Interviewer: Which surface of the target does this nanobody cover?

Designer: The target is a DUF736 domain-containing protein, and the binder lies across several of its strands and their neighbouring loops. Every structure and binding verdict here comes from computation, not measurement.

Interviewer: The target sequence is: MSSKLASLTKNDKDIFVGTLATMAVRTRISIVPNAKAHGDQPDYRIFANGDYEIGAAWKKMSETTGNEYLSVKMAAPELGAMAIYANVIALDQIGEDNVTHLMLWSAREPQASASQMAA

The starting binder is: QLQLVESGGGLVQPGGSLRLSCEASGFTVSDYIMGWYRQAPGKQRELVAFIVDTDSPYYADSVKGRFTISRDNAKNTVYLQMNSLRPEDTAIYYCAALIPRGGDLLPYWGKGTPVTVSS

Structure prediction before any mutation:
């Protein structure tokens, strides 16, 4: 199960901008390169309304295709009690609305119950 | 069984119009990113349009302003309205469900419907 959380435009400074839209929240976000990226530090920081940090992202490579994507984690009181996990995935073509990437939600933590039920 | 069945293709004169339909069974079209691709003889299959929701369609440059993708959730159907058709639009048109997997959007293909634009 997947849901679009944002349509994003990546600019020439490697910044992704768009509107995060959930059932409870509609706000402008930016995904900004982190100058100190290394092993356990995020590659990007995520801000709402310009300066309110709500999350982080890490560059990943698809094991199937080798394509680069971002793994996103967001947590803020406005987003609810649990962290939101998502992927930022490049489109094959740039659309006329300047959208280059989609942020797609994926279920996490609730899927772990299958392991616990077997125990 | 998951199925995507396209219809509405055929022979049309340049400047004419066709409306393609893609009926899904075994899954709900609103749960996925739905797209249309086309493959001309001797060429690779290429993206024509996709729709994430009713407010965010994306089009290849070659079809912008001429083609419109839409979705009817009550009928579990995706449409491609093709106007001002040109001979270079001649191809087999495929509906696809784009399934998120490990940072990729992987197509699950329909059977295809042929479109020929010729005088």
């Amino acid at each position: 199960m997947s849901s679009k959380l944002a349509s994003l435009t990546k600019n020439d400074k490697d910044i992704f901008v768009g509107t995060l839209a959930t059932m409870a929240v509609r706000t402008r976000i930016s995904i900004v390169p982190n100058a100190k990226a290394h092993g356990d530090q995020p590659d990007y920081r995520i801000f709402a309304n310009g300066d309110y940090e709500i999350g982080a992202a890490w560059k990943k490579m698809s094991e199937t295709t080798g394509n680069e994507y971002l793994s996103v984690k967001m947590a803020a009181p406005e987003l609810g009690a649990m962290a939101i996990y998502a992927n930022v995935i490049a489109l094959d073509q740039i659309g006329e609305d300047n959208v280059t990437h989609l942020m797609l939600w994926s279920a996490r933590e609730p899927q772990a119950s299958a392991s616990q039920m077997a125990a | 069984q998951l199925q995507l069945v396209e219809s509405g293709g055929g022979l049309v004169q340049p400047g004419g119009s066709l409306r393609l339909s893609c009926e899904a069974s075994g899954f709900t079209v609103s749960d996925y990113i739905m797209g249309w691709y086309r493959q001309a003889p001797g060429k690779q299959r290429e993206l024509v349009a996709f729709i994430v929701d009713t407010d965010s369609p994306y089009y290849a440059d070659s079809v912008k302003g001429r083609f419109t993708i839409s979705r009817d959730n009550a009928k579990n159907t995706v449409y491609l309205q093709m106007n001002s058709l040109r001979p270079e639009d001649t191809a087999i048109y495929y509906c696809a469900a784009l399934i998120p997997r490990g940072g990729d959007l992987l197509p699950y293909w329909g059977k295809g419907t042929p479109v020929t634009v010729s005088s």

Numbering runs sequentially along each chain, without an antibody scheme. How do they meet?

Designer: The binder's three CDR loops rest on a hydrophobic patch that includes target Ile89, Leu91, Leu102 and Leu104. Binder Asp53 forms a salt bridge with target Lys4. This design is our initial baseline, the best so far, against which a variant is judged.

Interviewer: What does leucine 105 to valine do?

Designer: This CDR3 leucine rests against target Ile89 and Leu104. With valine, predicted binding is greatly reduced. No reliable pose emerges, but the shorter side chain may fail to reach the hydrophobic patch.

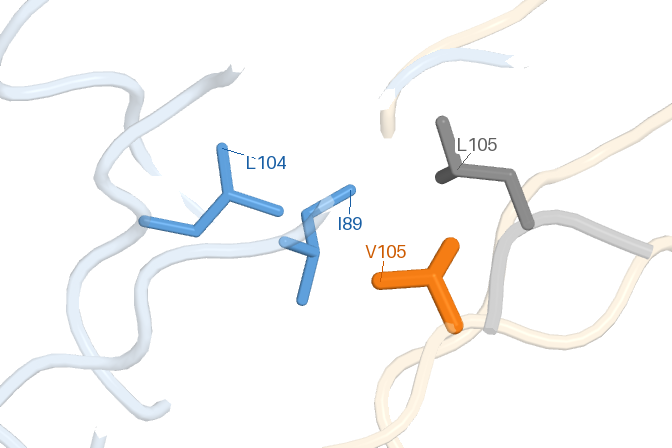
Leucine 105 to valine, with the old side chain gray, the new one orange, and target Ile89 and Leu104 blue. Throughout, dashed lines are the polar contacts of just the one model drawn; the text follows the consensus of the predictions, so the two can differ.

Interviewer: And glycine 102 to methionine?

Designer: That glycine, also in CDR3, has no consistent contact with the target. The substitution reduces predicted binding and leaves the binder's placement uncertain. The loop may need glycine's backbone freedom.

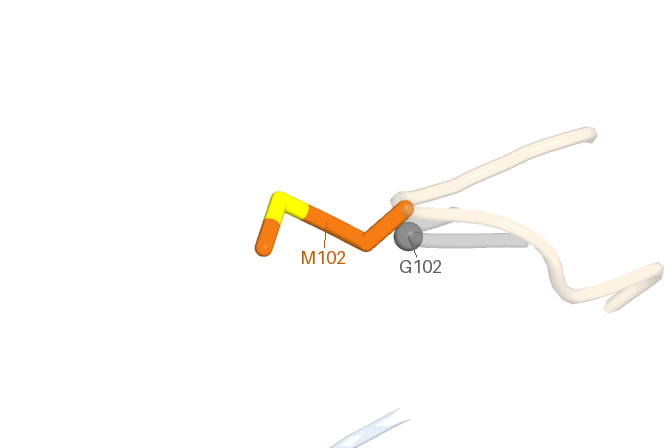
Glycine 102 to methionine, with no target residue near enough to draw.

Interviewer: What about glycine 102 to tyrosine?

Designer: An aromatic ring replaces the same glycine, and predicted binding is reduced, again without a dependable pose. Both results suggest that this spot suits something small or flexible.

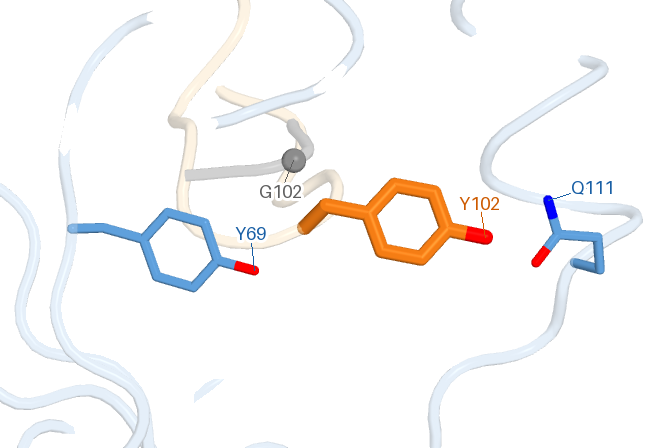
Glycine 102 to tyrosine, beside target Tyr69 and Gln111.

Interviewer: Suppose aspartate 31 to leucine comes with leucine 105 to tryptophan?

Designer: Binder Asp31, in CDR1, only grazes target Ser2, while binder Leu105 meets target Ile89 and Leu104. Predicted binding is sharply reduced, and the pose is unresolved. Tryptophan may be too bulky, though either substitution could be responsible.

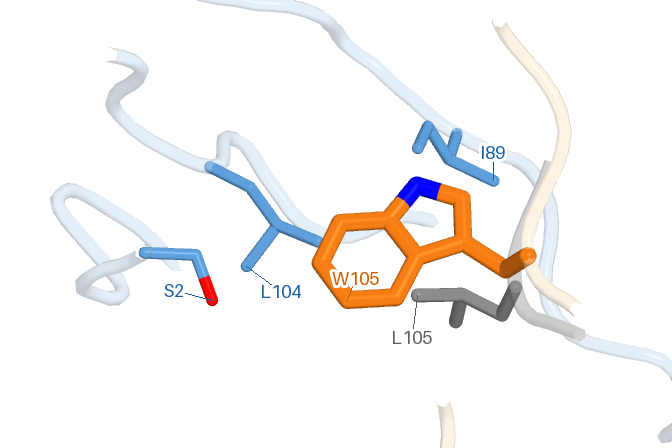
Leucine 105 to tryptophan, with the variant overlaid on the earlier pose near target Ser2, Ile89 and Leu104.

Interviewer: How about tyrosine 58 to serine with aspartate 104 to glycine?

Designer: Binder Tyr58, in CDR2, lies against target Leu91 and Val99. Binder Asp104, in CDR3, hydrogen-bonds to target Ser62 and Thr65. The pair greatly reduces predicted binding and gives no trustworthy pose. Losing the ring, the hydrogen bonds or both could explain it.

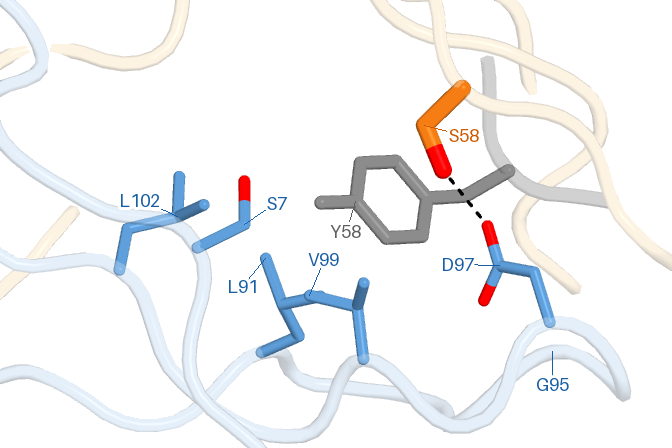
Tyrosine 58 to serine, among target residues including Leu91, Val99 and Leu102.

Interviewer: And aspartate 104 to tyrosine alone?

Designer: This removes the carboxylate facing target Ser62 and Thr65. Predicted binding is much reduced, with no clear placement of the binder. A compact hydrogen-bond acceptor probably suits those hydroxyl-bearing residues better than a large ring.

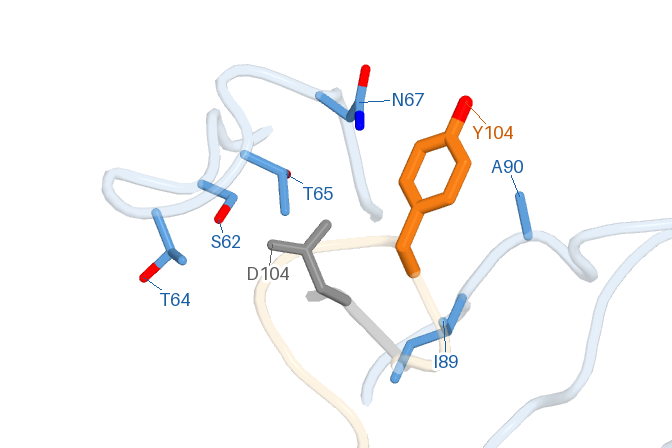
Aspartate 104 to tyrosine, near target residues including Ser62, Thr64 and Thr65.

Interviewer: What happens with serine 56 to aspartate?

Designer: This CDR2 serine has no stable partner on the target. Predicted binding is improved, and the variant becomes the baseline. Binder Asp56 forms a salt bridge with target Lys4, which probably outweighs repulsion from nearby target Glu96. The pose also shifts. Binder Leu2, Ile33 and Phe50 gain packing against target Met117, Ser2 and Leu102 respectively, while binder Val52 loses it with target Leu102, and binder Tyr58 with target Val99.

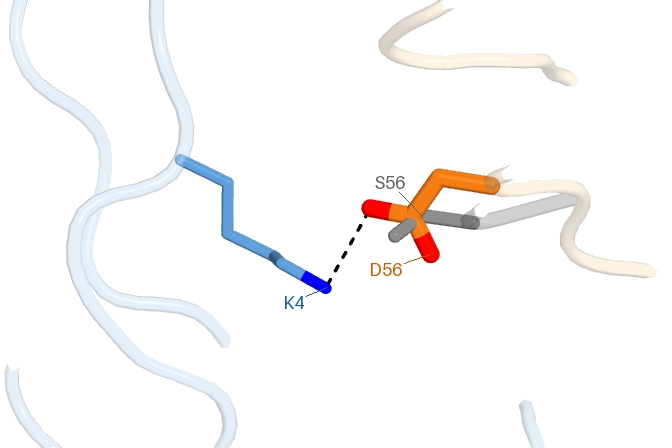
Serine 56 to aspartate beside target Lys4, with the old binder overlaid on the new pose.

Interviewer: What of arginine 101 to glutamate plus aspartate 104 to serine?

Designer: In CDR3, Arg101 brushes target Ala118, and Asp104 still bonds to target Ser62 and Thr65. Predicted binding is strongly reduced, and no pose is convincing. Serine may be too short to keep those bonds, but its effect cannot be separated from the charge reversal.

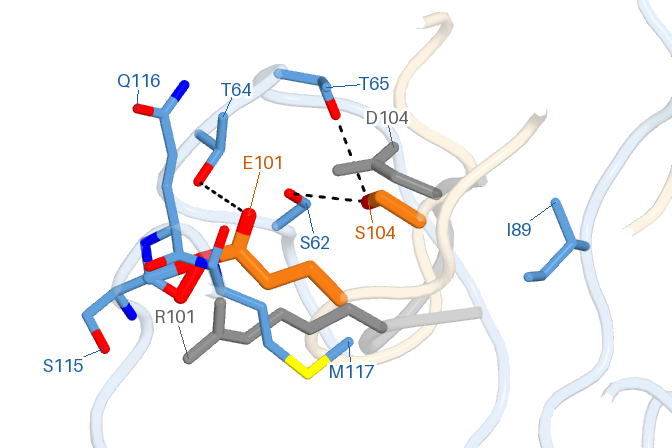
Arginine 101 to glutamate and aspartate 104 to serine, with target residues including Ser62, Thr65 and Met117.

Interviewer: And glycine 103 to tryptophan with aspartate 104 to threonine?

Designer: Binder Gly103 lightly touches target Tyr69 and Ile89, next to that same hydrogen-bonding aspartate. Here predicted binding is greatly reduced, with the arrangement left uncertain. Crowding by tryptophan and loss of the carboxylate are both plausible causes.

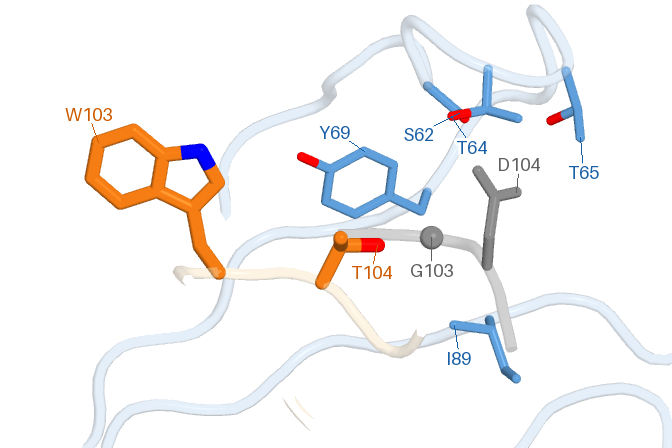
Glycine 103 to tryptophan and aspartate 104 to threonine, overlaid on the earlier pose near target Ser62, Thr65, Tyr69 and Ile89.

Interviewer: How does proline 100 to serine fare?

Designer: In this baseline, the CDR3 proline only skims target Ser2 and Ser106. Serine leaves predicted binding sharply reduced and the pose unsettled. Such faint contacts hardly explain that, so proline's rigidity may help shape the loop.

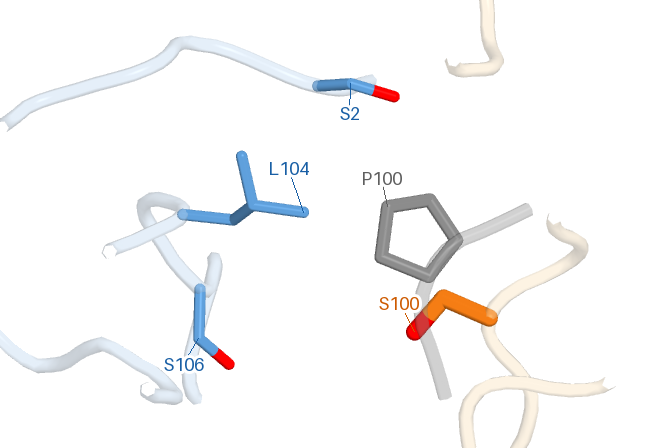
Proline 100 to serine, beside target Ser2, Leu104 and Ser106.

Interviewer: And proline 57 to threonine?

Designer: This CDR2 proline just reaches target Glu96. The substitution improves predicted binding and joins Asp56 in the baseline. Threonine makes equally little contact, but binder Asp53 gains hydrogen bonds to target Ser3 and the backbone of target Lys4. Binder Asp56 is no longer close to target Glu96, although binder Lys64 loses a hydrogen bond to the backbone of target Gly95. A freer CDR2 may settle more comfortably.

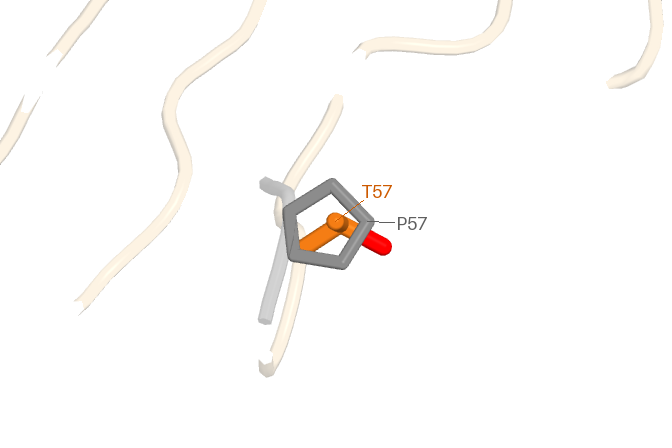
Proline 57 to threonine, with no target residue within drawing distance.

Interviewer: What does phenylalanine 50 to lysine do?

Designer: The CDR2 ring sits against target Leu91, Ile94 and Leu102. Predicted binding is heavily reduced. Lysine merely brushes target Leu91, Asp92 and Ile94, and binder Asp53 loses its new hydrogen bonds. A charged chain is probably a poor match for this hydrophobic surface.

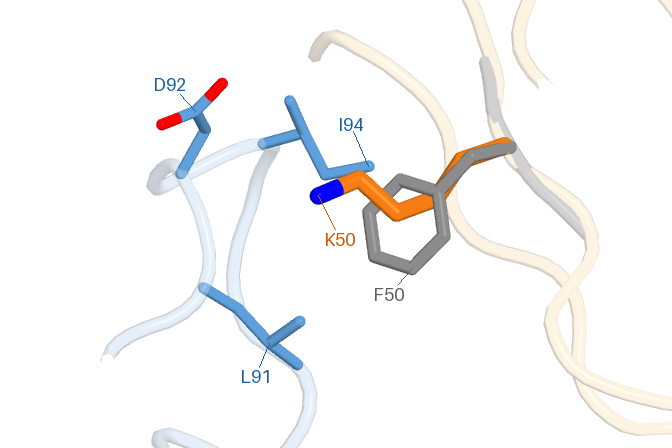
Phenylalanine 50 to lysine near target Leu91, Asp92 and Ile94, with the old binder overlaid on the new pose.

Interviewer: What about aspartate 56 to serine, now that binder Thr57 is present?

Designer: That restores the starting residue in place of the salt-bridge partner of target Lys4. The result is greatly reduced predicted binding. Serine scarcely meets the lysine, binder Leu2 loses packing with target Gln116 and Met117, and binder Phe27 also leaves that methionine. This supports a role for the charge pair.

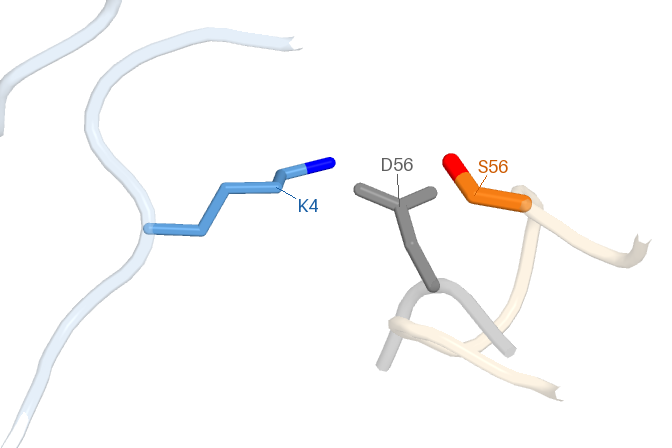
Aspartate 56 to serine, beside target Lys4.

Interviewer: And aspartate 53 to serine with proline 100 to alanine?

Designer: Binder Asp53 bonds to target Ser3 and Lys4, while binder Pro100 now rests on target Ser2 and Leu104. Together the substitutions strongly reduce predicted binding. Both replacements make only glancing contacts, and some packing with target Gln116 and Met117 disappears, despite gains at target Val99 and Leu104. The hold on the target's N-terminal strand probably loosens through either or both.

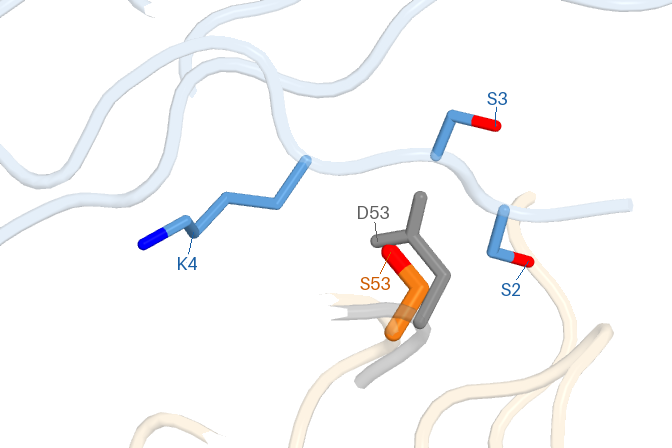
Aspartate 53 to serine, beside target Ser2, Ser3 and Lys4.

Interviewer: How about valine 52 to aspartate with leucine 105 to isoleucine?

Designer: Binder Val52, in CDR2, leans on target Lys4, and binder Leu105 on target Ile89. Predicted binding is improved, so both substitutions enter the baseline. Binder Asp52 keeps the packing and adds a salt bridge to that lysine, while binder Ile105 meets target Leu104. In CDR1, Tyr32 and Ile33 gain hydrogen bonds to target Met1 and Ser2 respectively, as binder Leu2 and Phe27 lose packing near the target's C-terminus. The extra charge pair and the reshaped hydrophobic contact may each help, but neither is isolated.

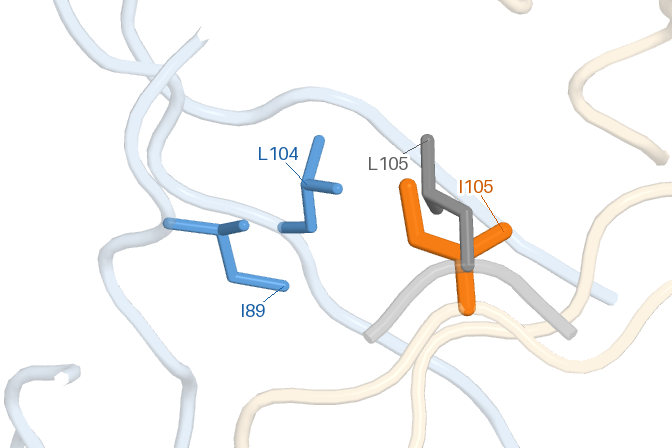
Leucine 105 to isoleucine, beside target Ile89 and Leu104.

Interviewer: What follows from proline 100 to alanine with tyrosine 108 to valine?

Designer: Binder Pro100 lies against target Ser2 and Leu104, and its backbone bonds to target Ser106. Tyr108, also in CDR3, has no persistent contact. Predicted binding is much reduced. Alanine keeps proline's contacts except with target Ser2, and valine reaches target Gln116. Among other rearrangements, binder Ile33 loses packing with target Ser3, and binder Tyr58 with target Glu96. Lost rigidity would fit the other variants at position 100, though valine may contribute.

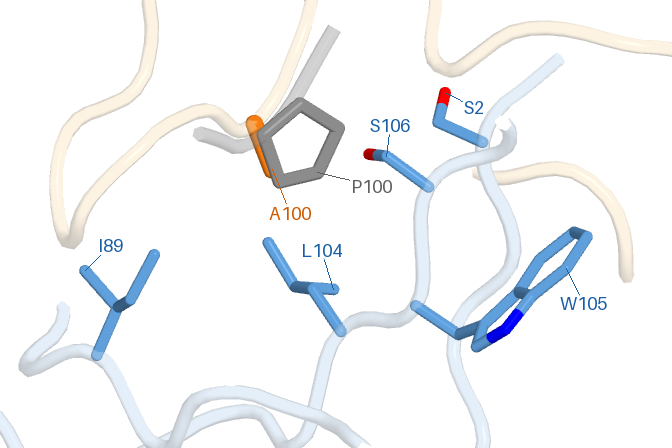
Proline 100 to alanine, among target residues including Ser2, Leu104 and Ser106.

Interviewer: And aspartate 53 to glycine with aspartate 56 to alanine?

Designer: Binder Asp53 bonds to target Ser3 and the backbone of target Lys4. Binder Asp56 pairs with that lysine's charge and is again near target Glu96. Without them, predicted binding is greatly reduced and no reliable pose remains. Losing these polar contacts probably costs more than any relief from repulsion.

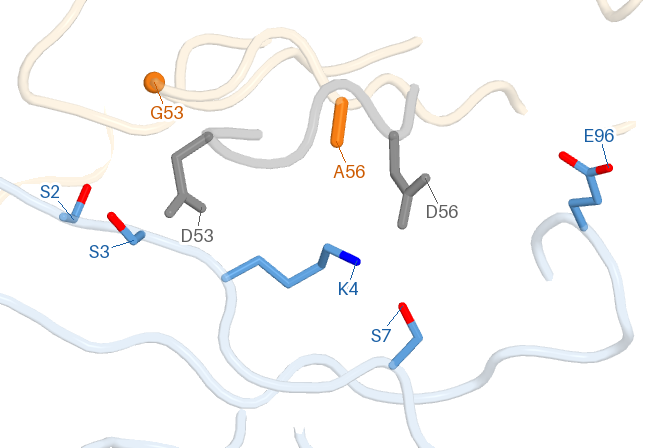
Aspartate 53 to glycine and aspartate 56 to alanine, with target residues including Ser3, Lys4 and Glu96.

Interviewer: Which design ranks highest overall?

Designer: It combines valine 52 to aspartate, serine 56 to aspartate, proline 57 to threonine and leucine 105 to isoleucine: QLQLVESGGGLVQPGGSLRLSCEASGFTVSDYIMGWYRQAPGKQRELVAFIDDTDDTYYADSVKGRFTISRDNAKNTVYLQMNSLRPEDTAIYYCAALIPRGGDILPYWGKGTPVTVSS

Its predicted binding is greatly improved over the start, and its interface is modelled with confidence.

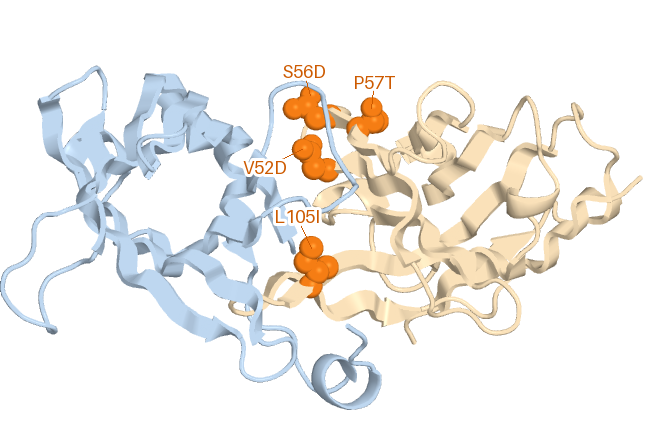
The whole final complex, with the target pale blue, the binder pale orange and side chains that differ from the start as orange spheres.

Interviewer: So what does this target want from a binder?

Designer: The predictions favor an acidic CDR2 around target Lys4, with binder Asp52 and Asp56 forming salt bridges and Asp53 hydrogen-bonding to the same strand. They prefer threonine to proline at binder position 57. Aromatic binder Phe50 and Tyr58 cover target Leu91 and Leu102, while CDR1 holds the target's N-terminus.

In CDR3, they favor Pro100 and Gly102, probably for loop shape, Asp104 facing target Ser62 and the nearby threonines, and leucine or isoleucine at 105 against the hydrophobic patch. They argue against lysine at binder position 50, bulk at 102, shortening 105 to valine, and giving up Pro100 or the interface aspartates.